The binder covers a patch of loops and helix residues on a thioredoxin-fold protein from Gammaproteobacteria. Its first strand lies along the target's backbone, supported by the second strand and the start of a helix.

Target sequence: MIAGLHLAAGALLAPRGALGAPKTGKLATTHDLQADARIAARDRRPILLLVSQEECPFCWQIKREILDPMVLSGDYDDRLLMREMFIDEGFLLRDFQGREVAGGDFALRYGVSLTPTLLFLDPRGRELTDKMVGIQTPEMYFLYVDAAITEAVERMRGGE

Starting binder: GSTYYYYSNKDLELEIELDDDGNAEVIMIDKETGEEYFFSARAKSPEEVVEIAEELHREIKAQ

The two are predicted to dock like this:
Amino acid sequence: MIAGLHLAAGALLAPRGALGAPKTGKLATTHDLQADARIAARDRRPILLLVSQEECPFCWQIKREILDPMVLSGDYDDRLLMREMFIDEGFLLRDFQGREVAGGDFALRYGVSLTPTLLFLDPRGRELTDKMVGIQTPEMYFLYVDAAITEAVERMRGGE
Amino acid sequence: GSTYYYYSNKDLELEIELDDDGNAEVIMIDKETGEEYFFSARAKSPEEVVEIAEELHREIKAQ
């Protein structure tokens, strides 16, 4: 006669994300560049900032083909902070001085009205290397982005 | 090589292809009607392409 042991399955309610949440593999949207700047300054990482629009198919293209894969791979995590902002009406963010501004007004401080545009910024919001406006030669675009990142990192870290 | 840009305002959207020789191919979308217009232009910059497209759009709407 085998006695059946019935253990009540207690549902252990652990918060989702308590176990080292997996990487999203997607470029993060920023609403606070001052906070991003504090992170970037700690690790001496440039900020790669995508200036984007919601209805921009070329923005979707470079995120899907280049920037999201860069995030997923982790190959840039120790030397780059990657963020997206929008210039669409209604998009607000805190700037490097801690002030709330419209994304379009913020982008115009850098002369940017066309998307996608990549900015390579230090923690004070100054350009470390030339901005990249549009998708120049899509087949080569990753190589251009990687070269710009390399230059920005050298400018950020080589000054000491 | 060609560079690809997007522009949008309250009246129109543009998808712009501009090559190193100044040849532009443009898709212009009228936001009021949803109509698409395809045109070629000569331009030194994507900002010049936007100016050309805005002028063409004004001409289309002036009928």

On the target, the patch comprises Q53 and E55 through F58, a loop around L114 and T115, and the stretch from V133 to P138. All structures and binding changes here come from computer predictions, not from experiments. Each mutant is built on, and compared with, the best design so far, called the incumbent.

## Mutant 1

The mutations are E to D at position 15 and E to Q at position 47. The binder's E15, on strand 2, rests against target P57 and F58, and its E47, on the helix, meets target L114. This mutant is a far poorer predicted binder, with no reliable placement on the target. Aspartate may be too short to reach P57 and F58, but either mutation could be responsible.

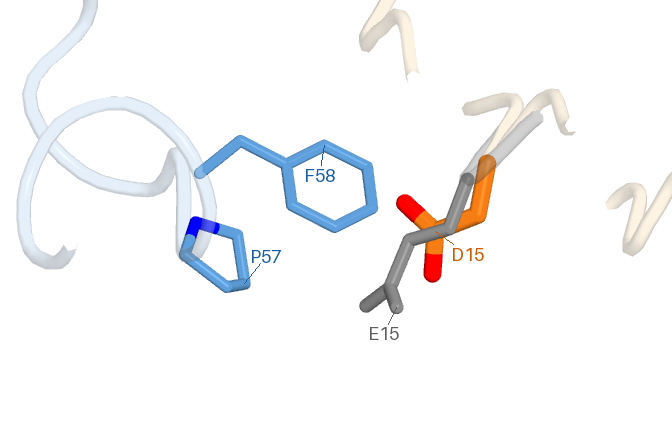
E to D at position 15 beside target P57 and F58, with the old side chain gray, the new one orange and target residues blue. Each close-up shows one of several predicted models, with close polar atoms joined by dashes; the text follows the consensus of the predictions, so the two can differ.

## Mutant 2

E to G at position 15, on its own, removes the side chain lying against target P57 and F58. The mutation is expected to hurt badly, and the complex again cannot be modelled with confidence. Both shorter replacements fit the idea that glutamate's reach matters here, though glycine may also loosen the strand.

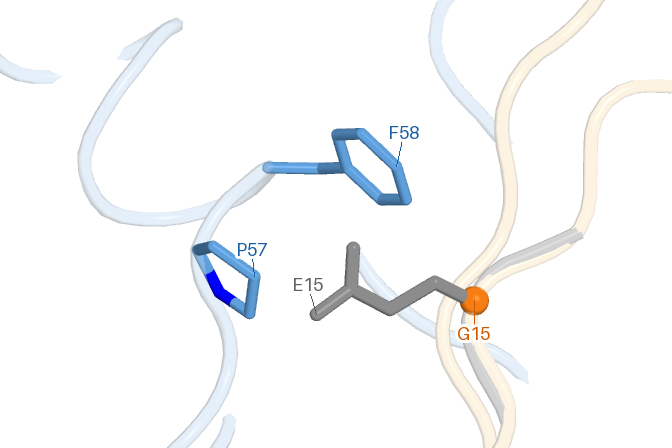
E to G at position 15, laid onto the earlier design's pose, with target P57 and F58.

## Mutant 3

R to K at position 42 alters a strand 4 residue that has no consistent contact with the target. The mutant outperforms in silico and becomes the incumbent. K42 keeps the positive charge and likewise stays off the target, so the contacts do not explain the gain.

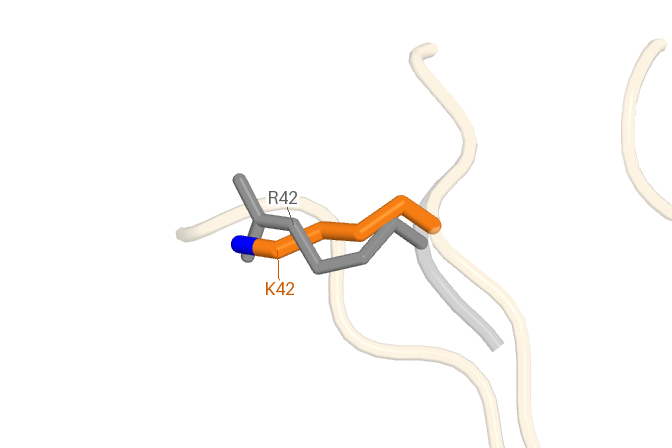
R to K at position 42, with no target residue near enough to draw.

## Mutant 4

This mutant combines Y to M at position 6 with E to Y at position 47. The binder's Y6 lies against target Q53, E55, C56 and P57, and E47 touches target L114. The pair is predicted to diminish binding.

M6 keeps the backbone hydrogen bond to target T115 and meets C56, P57 and F58, but gives up Q53 and E55. Y47 still touches L114. Elsewhere, binder Y4 gains target T137 while binder E15 loses F58. A narrow methionine probably covers this partly polar site less well than tyrosine, although position 47 may contribute.

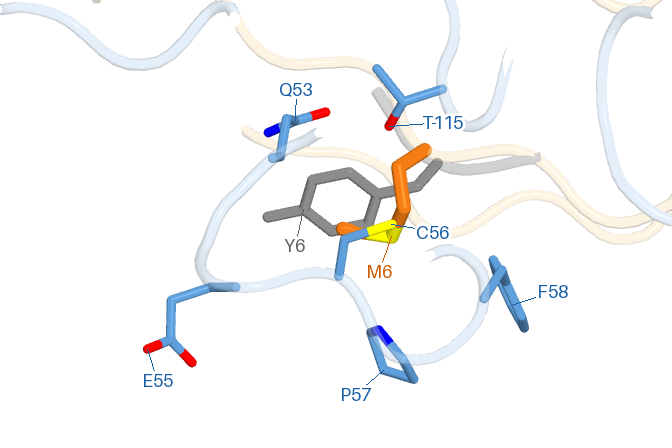
Y to M at position 6, with target Q53, E55, C56, P57, F58 and T115.

## Mutant 5

Y to F at position 7 takes the hydroxyl off a ring that sits against target S113 and L114. The result is expected to be a much weaker binder, and its position on the target is uncertain. Y7 has no identified hydrogen bond to the target, so its contacts offer no clear reason.

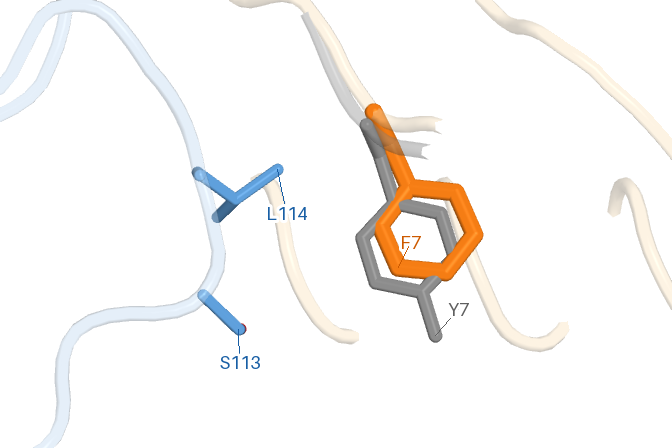
Y to F at position 7, with target S113 and L114.

## Mutant 6

The mutations are Y to F at position 4 and E to K at position 13. The binder's Y4 leans on target F58 and makes a backbone hydrogen bond to I135, while E13 has no lasting target contact. Together they are predicted to boost binding, and both are carried forward.

F4 keeps the same contacts, and K13 forms a salt bridge with target E55. Reversing the charge near an acidic residue is a plausible benefit, as is placing a less polar ring against F58. This mutant cannot separate the two.

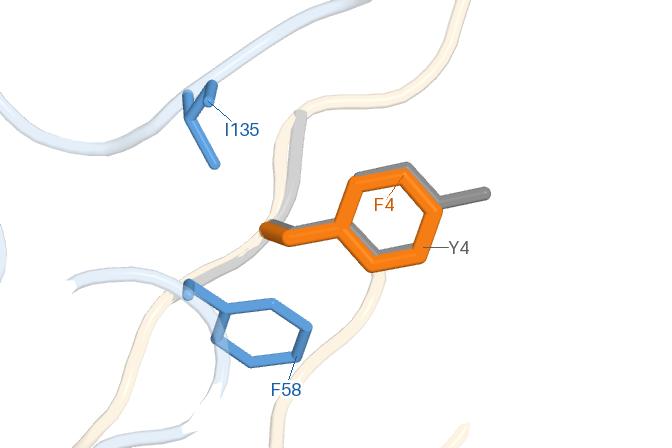
Y to F at position 4, with target F58 and I135.

## Mutant 7

Y to F at position 7 is tried on the new incumbent, where the tyrosine still touches target S113 and L114. The mutant underperforms in silico by a wide margin. F7 holds on to L114 but loses S113, a small change that does not clearly account for so large a drop.

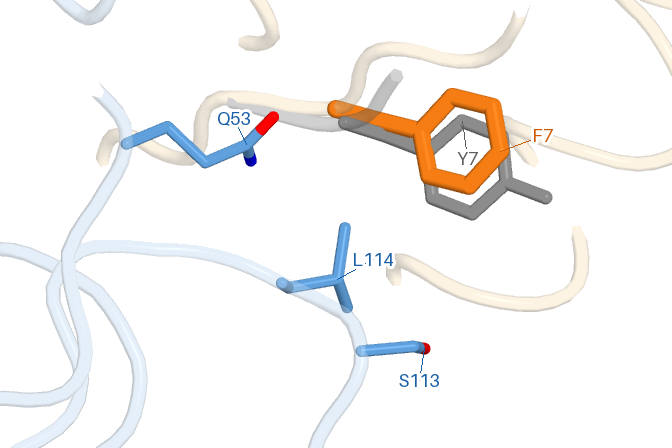
Y to F at position 7, with target Q53, S113 and L114.

## Mutant 8

Y to I at position 6 comes with E to L at position 47. The tyrosine spans target Q53, E55, C56 and P57, and the glutamate sits by target L114. This is a much poorer predicted binder, for which no dependable binding arrangement emerges. A short, branched isoleucine probably cannot cover what the ring does, but the effect of L47 is not isolated.

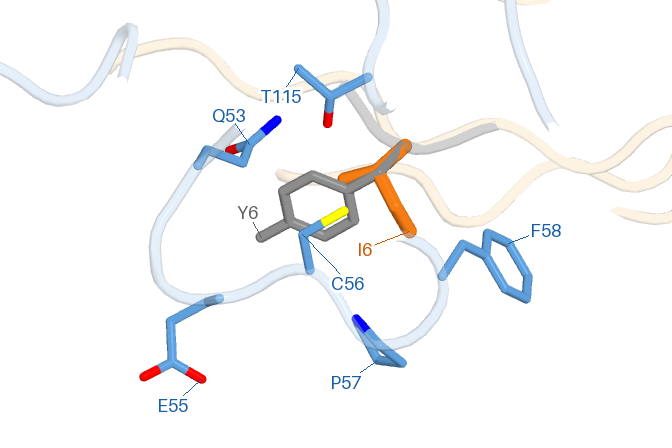
Y to I at position 6, with target Q53, E55, C56, P57, F58 and T115.

## Mutant 9

Y to I at position 5 replaces a ring that bridges target L114, V133 and G134. The mutation is expected to hurt. I5 reaches only L114, and other binder residues slip too: T3 loses target I135, Y7 loses S113 and P46 loses L114. Tyrosine's length and flat face seem to tie the two target loops to the binder's strand.

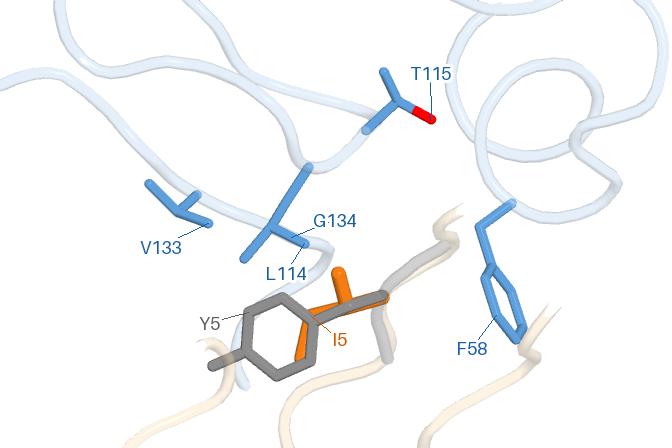
Y to I at position 5, with target F58, L114, T115, V133 and G134.

## Mutant 10

F to E at position 38 puts a charge on strand 4, in place of a ring with no regular target contact. The mutant is expected to be a stronger binder and takes over as the incumbent. E38 does not engage the target either. Any benefit is presumably indirect, perhaps through the binder's own fold or surface.

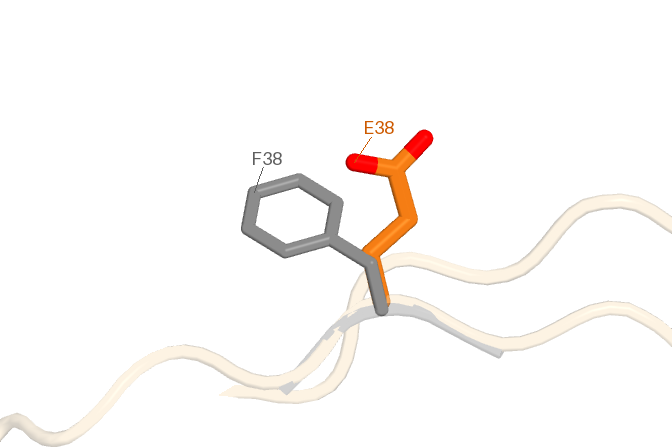
F to E at position 38, with no target residue within drawing range.

## Mutant 11

F to H at position 4 changes the ring resting on target F58. This is predicted to diminish binding. H4 preserves both that contact and the backbone hydrogen bond to target I135. The likely difference is chemical, since a smaller, more polar ring is a less suitable partner for the nonpolar F58.

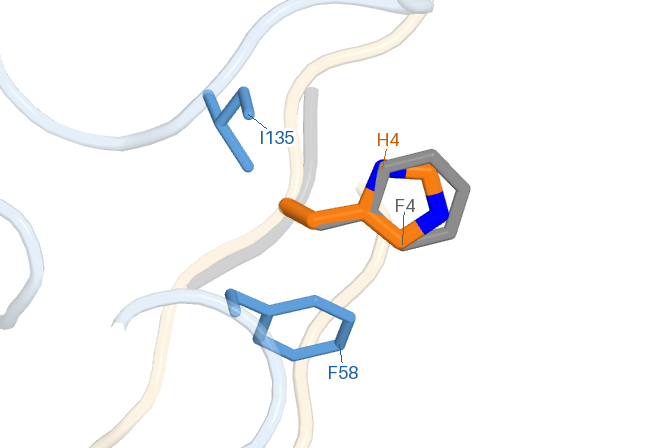
F to H at position 4, with target F58 and I135.

## Mutant 12

Y to F at position 7 is now made on the incumbent carrying E38, whose Y7 touches target S113 and L114. Predicted binding is essentially unchanged, and the incumbent stays. F7 again retains only L114, just as in mutant 7. The cost of removing the hydroxyl apparently depends on the rest of the binder or on variability in the predictions.

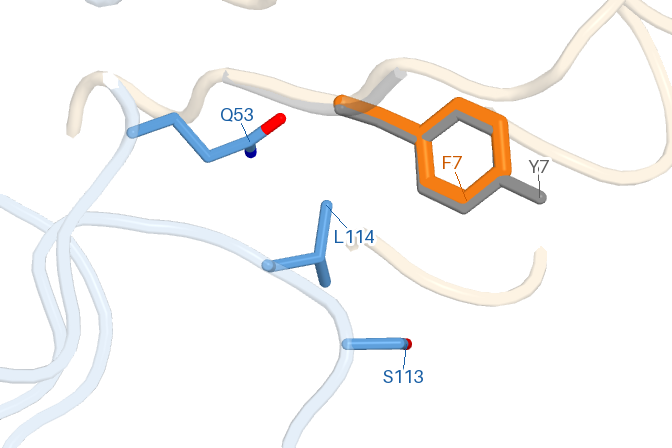
Y to F at position 7, shown with target Q53, S113 and L114.

## Mutant 13

The mutations are F to Y at position 4 and Y to W at position 5. The binder's F4 meets target F58, and its Y5 covers target L114, V133 and G134. The mutant underperforms in silico.

Y4 adds contact with I135, and W5 keeps the tyrosine's partners while adding a hydrogen bond to the backbone of V133. Extra contacts thus do not guarantee a better prediction. The restored hydroxyl or the bulkier indole may fit less comfortably, but neither is tested alone.

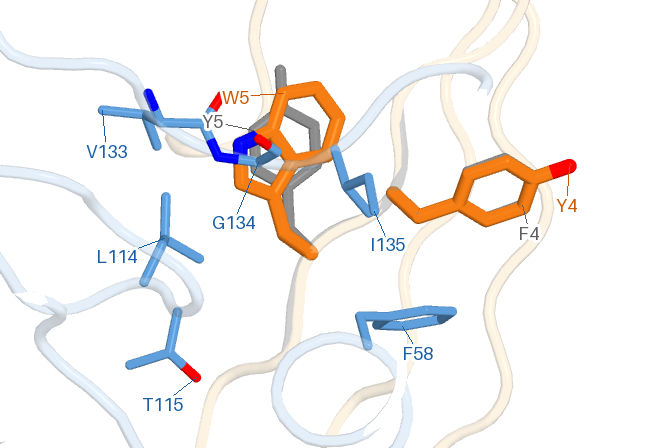
Y to W at position 5 and F to Y at position 4, with target F58, L114, T115, V133, G134 and I135.

## Mutant 14

S to Q at position 2 lengthens a residue that only grazes target I135 and Q136 in the incumbent. The mutation is expected neither to help nor to hurt, and is not kept. Q2 makes a backbone hydrogen bond to target T137, and binder F4 picks up target P138. That bond needs no particular side chain, which may explain the tolerance.

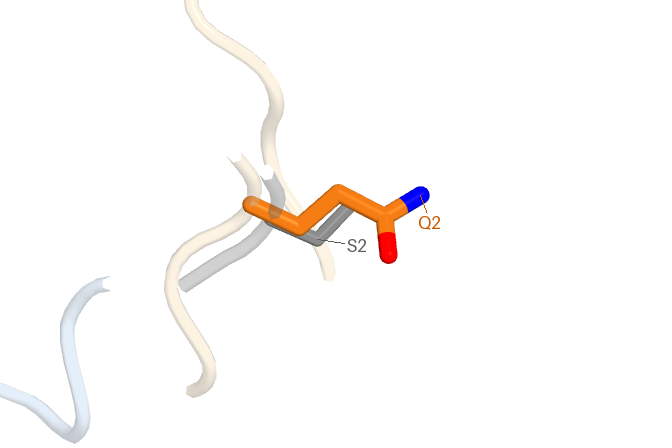
S to Q at position 2, with no target residue close enough to show.

## Mutant 15

S to G at position 8 is paired with E to K at position 54. The binder's S8 just brushes target Q53, and E54, on the helix, has no stable target contact. The mutant is a better predicted binder and becomes the incumbent.

G8 hydrogen-bonds through its backbone to Q53, binder S2 pairs with the backbone of target T137, and binder F4 reaches target P138. Glycine's flexibility may let the strand settle more closely. K54 stays away from the target, but an indirect contribution remains possible.

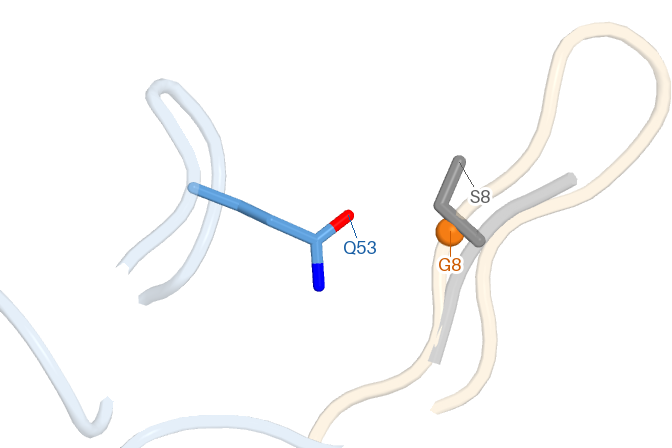
S to G at position 8, with target Q53.

## Mutant 16

F to M at position 4 and Y to Q at position 6 replace two rings. The binder's F4 lies against target F58 and P138, and Y6 against target Q53, E55, C56 and P57. The pair is predicted to diminish binding sharply.

M4 keeps F58 but trades P138 for I135. Q6 hydrogen-bonds to Q53 and the E55 backbone, yet leaves P57. The binder also loses G8's bond to Q53, K13's salt bridge and E15's contact with P57. Flexible side chains probably brace this region less well than rings do.

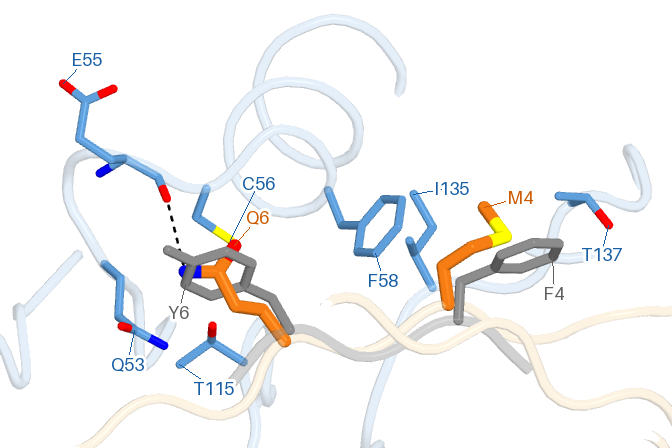
Y to Q at position 6 and F to M at position 4, with target Q53, E55, C56, F58, T115, I135 and T137.

## Mutant 17

The mutations are Y to W at position 7 and I to S at position 16. The binder's Y7 touches target L114, while I16 makes only glancing contact with target F58 and L114. The mutant is expected to be a far weaker binder.

W7 reaches S113 as well as L114, and S16 merely skims F58. Binder T3 loses target I135, and binder Y5 loses V133 and G134. The larger ring may displace the strand, or serine may remove hydrophobic support from it.

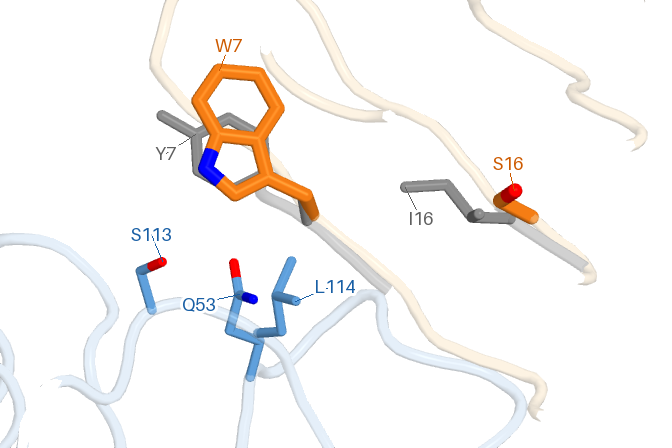
Y to W at position 7 and I to S at position 16, with target Q53, S113 and L114.

## What the target wants

The best design overall is mutant 15, a far better predicted binder than the start, with a confidently modelled interface. It carries F4, G8, K13, E38, K42 and K54.

Final binder: GSTFYYYGNKDLKLEIELDDDGNAEVIMIDKETGEEYEFSAKAKSPEEVVEIAKELHREIKAQ

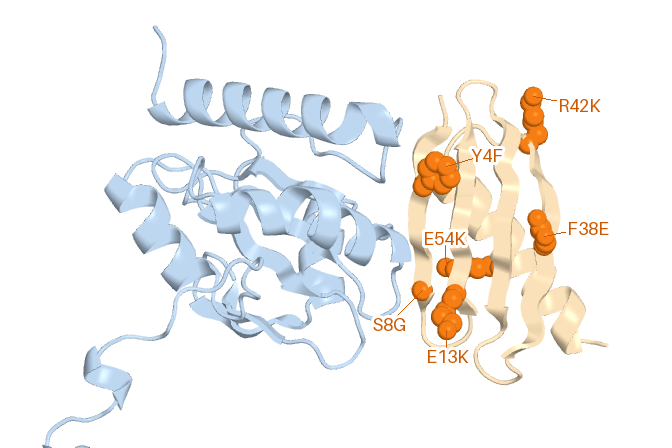
The final complex, with the target pale blue, the binder pale orange and side chains that differ from the start as orange spheres.

The predictions favor a binder strand whose backbone at positions 2, 4 and 6 pairs with target T137, I135 and T115, and which presents a row of aromatic rings. Position 4 suits phenylalanine against target F58 and P138. Position 5 suits tyrosine across L114, V133 and G134, and position 6 suits tyrosine over Q53, E55, C56 and P57. At position 7, beside L114, tyrosine is the safer choice, as phenylalanine is tolerated in only one of three backgrounds.

Around this strand, the predictions favor keeping the full-length glutamate at position 15 against target P57 and F58, with binder P46 and E47 beside target L114. Lysine at position 13, opposite target E55, and glycine at position 8, next to Q53, belong to improved designs, though each arrives with a second mutation. E38 and K42 are each expected to help without touching the target.

The modelled outcomes argue against shortening position 15, putting histidine at position 4, or exchanging the strand's rings for branched or flexible side chains. Designs with tryptophan at position 5 or 7 also fare worse, although tryptophan is never tried alone.